A nanobody against an Exiguobacterium HPr domain protein

The starting design is a nanobody (VHH) that lies against a helical face of an HPr domain-containing protein from Exiguobacterium, using all three CDR loops and part of its framework. All structures and binding effects described here are computed, and none has been measured.

Target sequence: MEKTYHVTVERGFATLLTRCAHFALAHNVVIRLDSFRLEPTPEALVEALALPIGTHTELRLTVNDDSTVDEFERFLSTYQL

Starting nanobody: QVQLQESGGGLVQAGGSLRLSCTTSGLISSILSISWFRQAPGEEREFVGAIVLGDGGTDYADSVKGRFTISRDNAKNTFYLQMNSLKTEDTAVYYCAALVNVYPGGMRAKLYWGQGTQVTVSS

The predicted pose of the binder on its target:
């Protein structure tokens, strides 16, 4: 199952990227941020922060677990989807 | 530069509790997150959990969720990993890691690792 989210981030883009990288690690999942594939590895923590800062980002989460989707959506609620 | 030092490891019986500390020093204002990882002999380093300093959000690996909690000392730059209901499979060297922005005026990150502290859970 793949779910797509559109987020607008005017401030705190580094925080969002860092949270996504930790979420990927915590759940052993891949999160796509536009064309970038955020792997569940420590190296991805570093690589995510090299991405260009943007105000509109498409996040794609691919999982088969509803509880993981619910957790991701709770995290995203702090960024005013 | 950021320096990390873990402490609090040791031997504990299954079902017991232990609290690890990660003391940070240096350019603490540049830290984006503090993470805990662990590594058992012959295995790859495994993510345990993290706290993101920008929003205080925490994330935990499914294997430890509900048993482990990350917290921060208000007065100091020390982070804790509280480990409850320990199991023998929690035996590992535990590392803290800091994700640090090393480029003023931009965004370039580096991951700094502590030296590790041994946790042994006996049955």

Numbering runs sequentially along each chain, with no antibody scheme. At the centre, nanobody Ser33 hydrogen-bonds to target His22. On one side, CDR2 residues Asp55 and Asp59 form salt bridges with target Arg19. On the other, nanobody Leu32, Leu99, Met107, Ala109 and Leu111 cover a hydrophobic patch made of target Leu45, Val46 and Leu49. From the framework, Phe37 meets target Pro42, and Phe47 rests against target Leu25 and Ala26.

Each candidate carries nanobody substitutions and is compared with the reference, the best design so far.

1. Ala50Gly/Met107Asp is predicted to bind more tightly. In CDR2, Gly50 only grazes target His22, while nanobody Phe47 and Val52 now reach that ring. In CDR3, Asp107 gives up methionine's contacts with target Ala14 and Leu49. Removing the methyl may let His22 settle in, though neither substitution is tested alone. This becomes the reference.

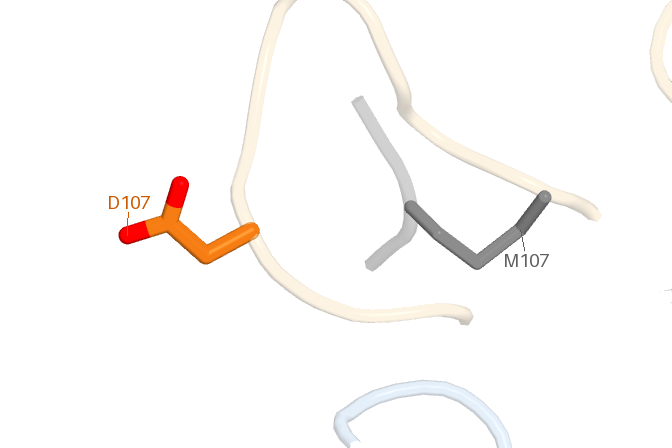
Met107Asp, with the old side chain gray and the new one orange; target residues, blue in close-ups, are too distant to appear here. Each close-up shows one of several predicted models, with close polar atoms joined by dashes; the discussion ignores those that don't recur across predictions.

2. With Val52Ile/Gly54Arg, computed binding goes down sharply. Val52 sat among target Thr15, Thr18, Arg19 and His22, and the candidate cannot be placed reliably. Extra bulk in CDR2, or a positive charge near target Arg19, could be responsible.

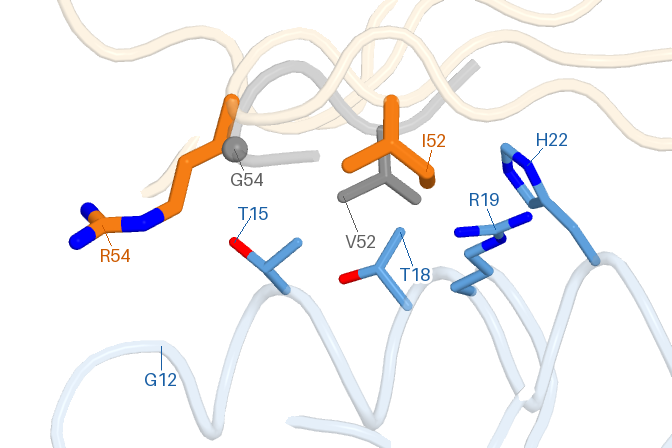
Val52Ile/Gly54Arg beside target Thr15, Thr18, Arg19 and His22.

3. Ser35Phe/Leu99Gln comes out far behind in the prediction. Phe35 in CDR1 reaches target Leu45, but Gln99 trades leucine's packing against Leu45, Val46 and Leu49 for a hydrogen bond to the Leu45 backbone. An amide probably suits this greasy patch poorly, although the new ring may also contribute.

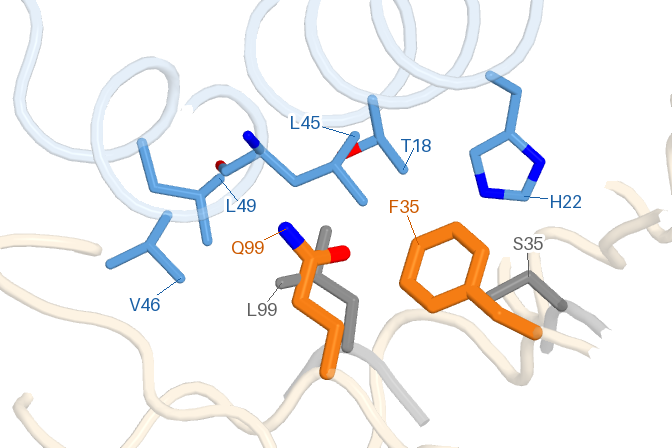
Ser35Phe/Leu99Gln with target His22, Leu45, Val46 and Leu49.

4. Leu111Arg is predicted to bind much more weakly. This CDR3 position keeps target Pro42 but loses Leu45, and nanobody Leu32, Phe37 and Leu99 also shed contacts. A long, charged side chain seems to unsettle the surrounding hydrophobic packing.

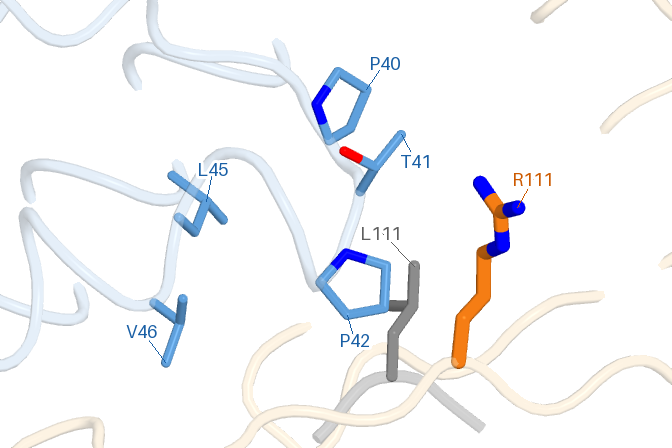
Leu111Arg near target Pro42, Leu45 and Val46.

5. Asp55Asn lowers computed binding greatly. The aspartate lay against target Thr15 and paired with Arg19, and with asparagine no dependable binding geometry emerges. Since the two side chains are nearly the same size, the missing negative charge is the likely cause.

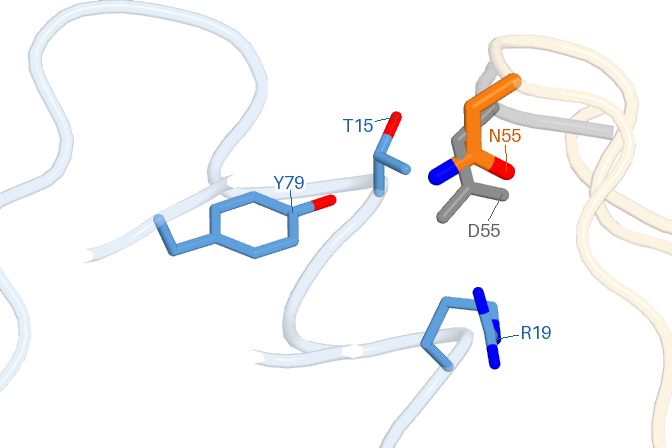
Asp55Asn laid onto the reference pose, with target Thr15, Arg19 and Tyr79.

6. The prediction puts Ser33Thr/Leu111Tyr far behind. Its orientation on the target is uncertain, so the cause is too. Threonine could crowd the hydrogen bond to target His22, or tyrosine could be too large for leucine's place against Pro42 and Leu45.

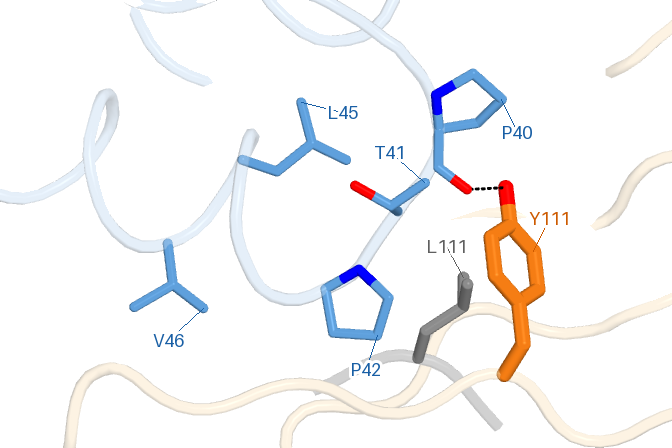
Leu111Tyr with target Pro40, Pro42 and Leu45.

7. For Ile34Pro/Gly50Ser, computed binding falls steeply. Both original residues only skim target His22, and the candidate finds no convincing placement. Proline may distort the backbone next to nanobody Ser33, while serine refills the space opened at position 50.

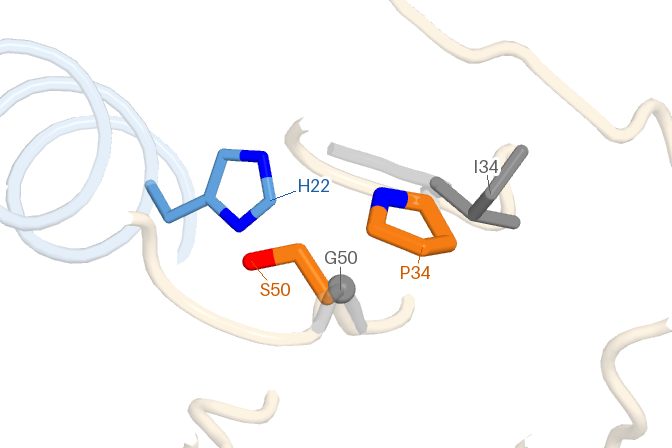
Ile34Pro/Gly50Ser laid onto the reference pose, beside target His22.

8. Ile51Leu/Leu111Ser is expected to bind far more weakly. Position 51 in CDR2 stays marginal to the interface. Ser111 loses target Leu45, as arginine did, and nanobody Leu99 picks up target Pro40, Thr41 and Pro42. This suggests that the hydrophobic side rearranges unfavorably without Leu111.

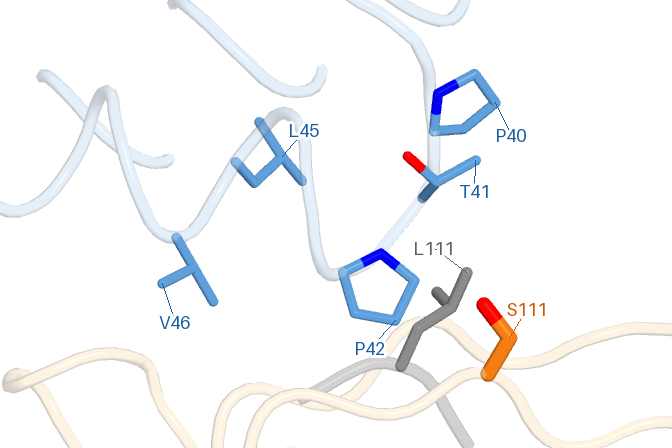
Leu111Ser alongside target Pro40, Thr41, Pro42 and Leu45.

9. Ser33Tyr/Gly50Ser trails the reference by a wide predicted margin. No reliable complex is available to inspect. Both substitutions add volume beside target His22, and tyrosine is unlikely to reproduce serine's short hydrogen-bonding reach, so crowding is plausible.

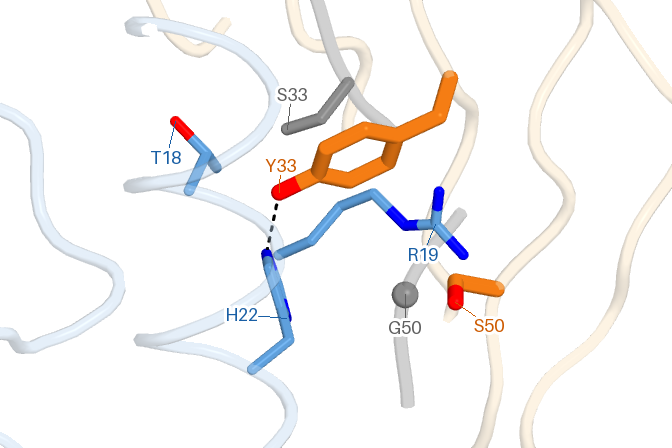
Ser33Tyr/Gly50Ser with target Thr18, Arg19 and His22.

10. Leu32Tyr/Asp55Trp brings a large drop in computed binding. Aromatic rings replace the leucine against target Leu49 and the acid paired with Arg19, and the binding mode becomes unclear. Losing the charge could be enough, judging by Asp55Asn, so this says little about Tyr32.

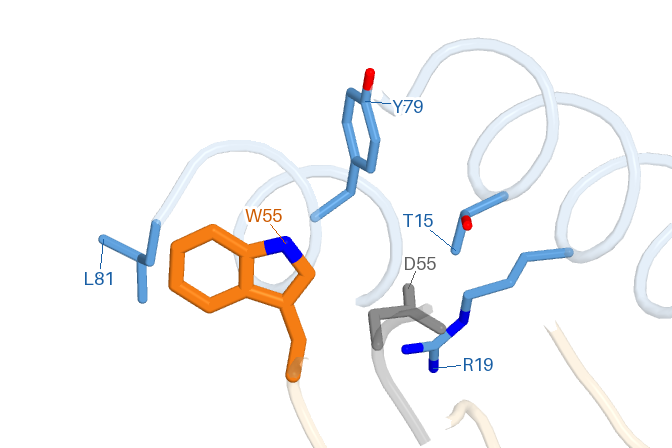
Asp55Trp near target Thr15, Arg19, Tyr79 and Leu81.

11. Leu32Val comes out ahead in the prediction. The shorter CDR1 side chain leaves target Leu49 for Thr18. Nanobody Asn101 now meets Leu49, Phe37 gains target Leu45, and framework Asp62 forms a backbone hydrogen bond with target Ala26. Valine may let the whole face seat better, and it is carried forward in the new reference.

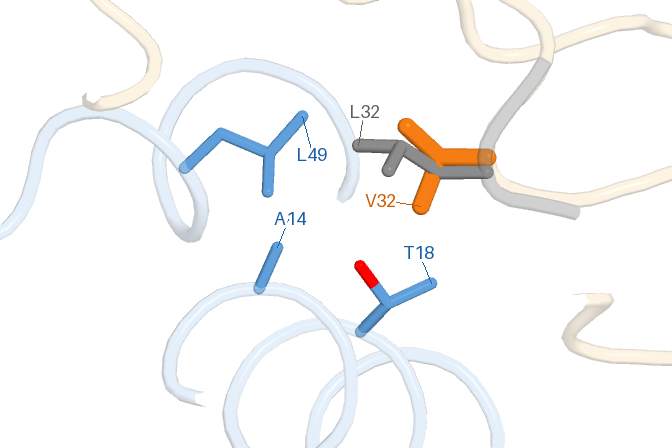
Leu32Val among target Ala14, Thr18 and Leu49.

12. With Gly54Thr/Asp59Glu, computed binding goes up. Thr54 hydrogen-bonds to target Thr15, which glycine hardly reached. Glu59 gives up the Arg19 salt bridge, lies along target His22, Phe23 and Ala26, and hydrogen-bonds to His27, presumably thanks to its extra methylene. Nanobody Ser35 gains a hydrogen bond to His22, while Val52 loses some packing and the Asp62 backbone bond disappears. The substitutions' separate contributions are unknown, and both enter the reference.

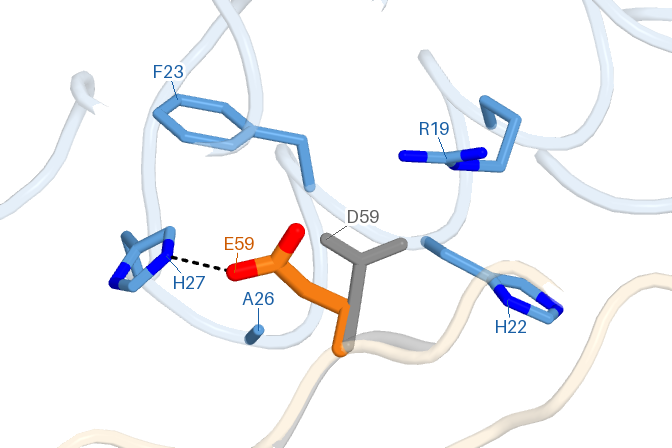
Asp59Glu with target Arg19, His22, Phe23, Ala26 and His27.

13. Asp55Leu/Leu99Gln is predicted to bind much more weakly. It removes the remaining salt bridge to target Arg19 and puts a polar group where leucine covered the hydrophobic patch. Either could matter, and the modelled complex is too uncertain to distinguish them.

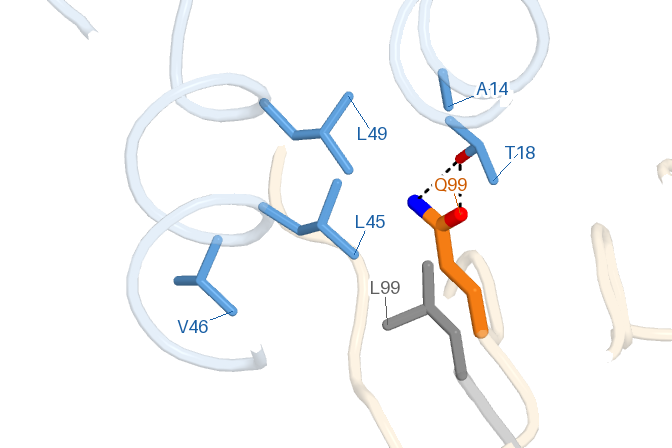
Leu99Gln facing target Leu45, Val46 and Leu49.

14. Ala109Ile/Leu111Trp lands far behind in the prediction. In CDR3, Ile109 spreads onto target Pro42 and Leu45, while Trp111 leaves them for Pro40, hydrogen-bonding to its backbone. Nanobody Phe37 also loses Pro42 and Leu45, so the larger pair appears to displace useful framework packing.

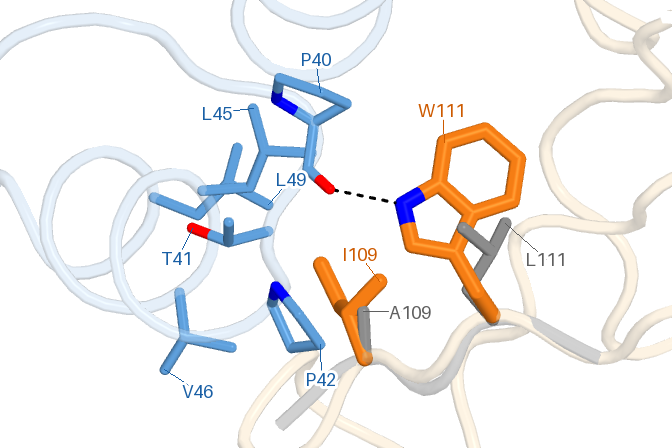
Ala109Ile/Leu111Trp, with the old binder laid onto the new pose, near target Pro40, Pro42, Leu45 and Leu49.

15. Ile51Leu/Leu99Tyr sends computed binding far down. Position 51 again makes little contact. Tyr99 keeps target Leu45 and Leu49 but loses Val46, and nanobody Phe37 and Leu111 both come off Leu45. The rigid ring probably fits less well than leucine.

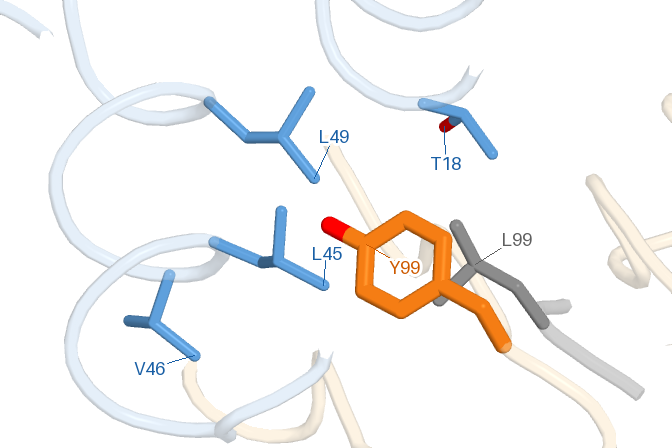
Leu99Tyr with target Thr18, Leu45, Val46 and Leu49.

16. For Asp55Asn/Gly57Asn, much weaker binding is predicted. Both positions lie near target Arg19, and the candidate has no trustworthy placement. The result agrees with Asp55Asn alone and leaves the effect of Asn57 unresolved.

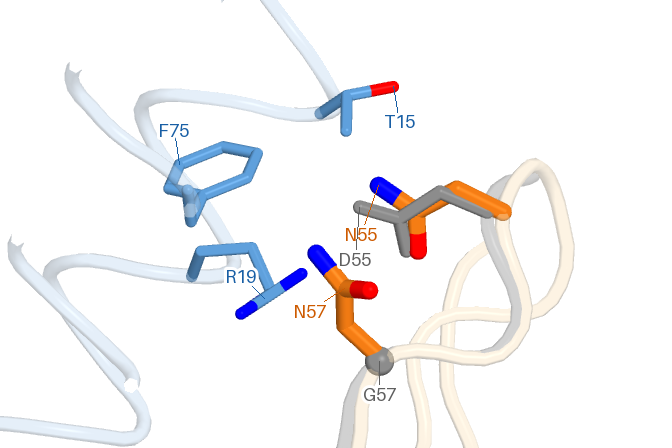
Asp55Asn/Gly57Asn laid onto the reference pose, with target Thr15, Arg19 and Phe75.

17. Val32Thr/Ala109Ile falls far behind in computed binding. Ile109 keeps target Val46 and Leu49 and adds Ala50, but Thr32 loses valine's contact with target Thr18, and nanobody Ser33 no longer hydrogen-bonds to His22. Polarity at 32 or bulk at 109 may shift CDR1 out of register.

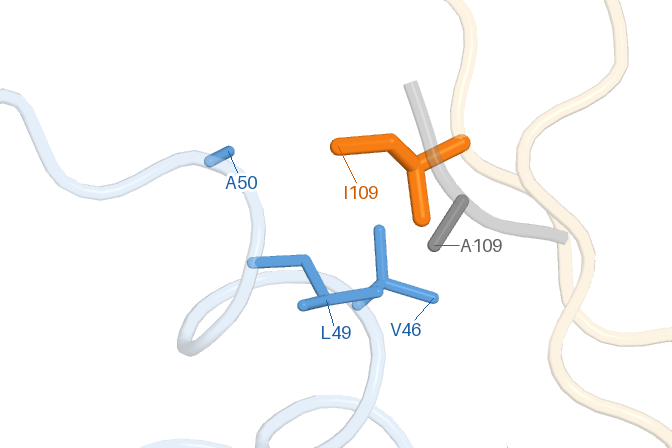
Ala109Ile beside target Val46, Leu49 and Ala50.

The best design is candidate 12, which carries Leu32Val/Ala50Gly/Gly54Thr/Asp59Glu/Met107Asp. It is predicted to bind far more tightly than the start, and its interface is modelled with confidence.

Final nanobody: QVQLQESGGGLVQAGGSLRLSCTTSGLISSIVSISWFRQAPGEEREFVGGIVLTDGGTEYADSVKGRFTISRDNAKNTFYLQMNSLKTEDTAVYYCAALVNVYPGGDRAKLYWGQGTQVTVSS

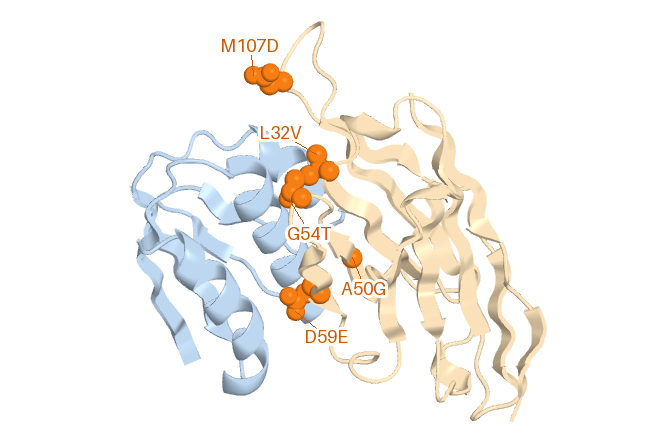
The final complex, with the target pale blue, the nanobody pale orange and side chains that differ from the start as orange spheres.

Against this target, the predictions favor a negative charge at nanobody position 55, facing target Arg19, where even the matching amide fares badly. Around target His22 they favor small residues, namely Ser33 and Ser35 for hydrogen bonds and Gly50 for room, with Val32 and Val52 against nearby target Thr18. Thr54 and Glu59, favored as a pair, extend the hydrogen bonding to target Thr15 and His27.

The target's hydrophobic patch of Pro42, Leu45, Val46 and Leu49 is best served in these models by nanobody Leu99, Ala109 and Leu111, supported by framework Phe37 and Trp113, while Phe47 covers target Leu25 and Ala26. Nanobody Met107 appears dispensable. The predictions argue most directly against neutralizing Asp55 or placing arginine at 111. Less certainly, because the substitutions came in pairs, they also disfavor added bulk around target His22, isoleucine at 109, and polar or aromatic replacements for Leu99 and Leu111.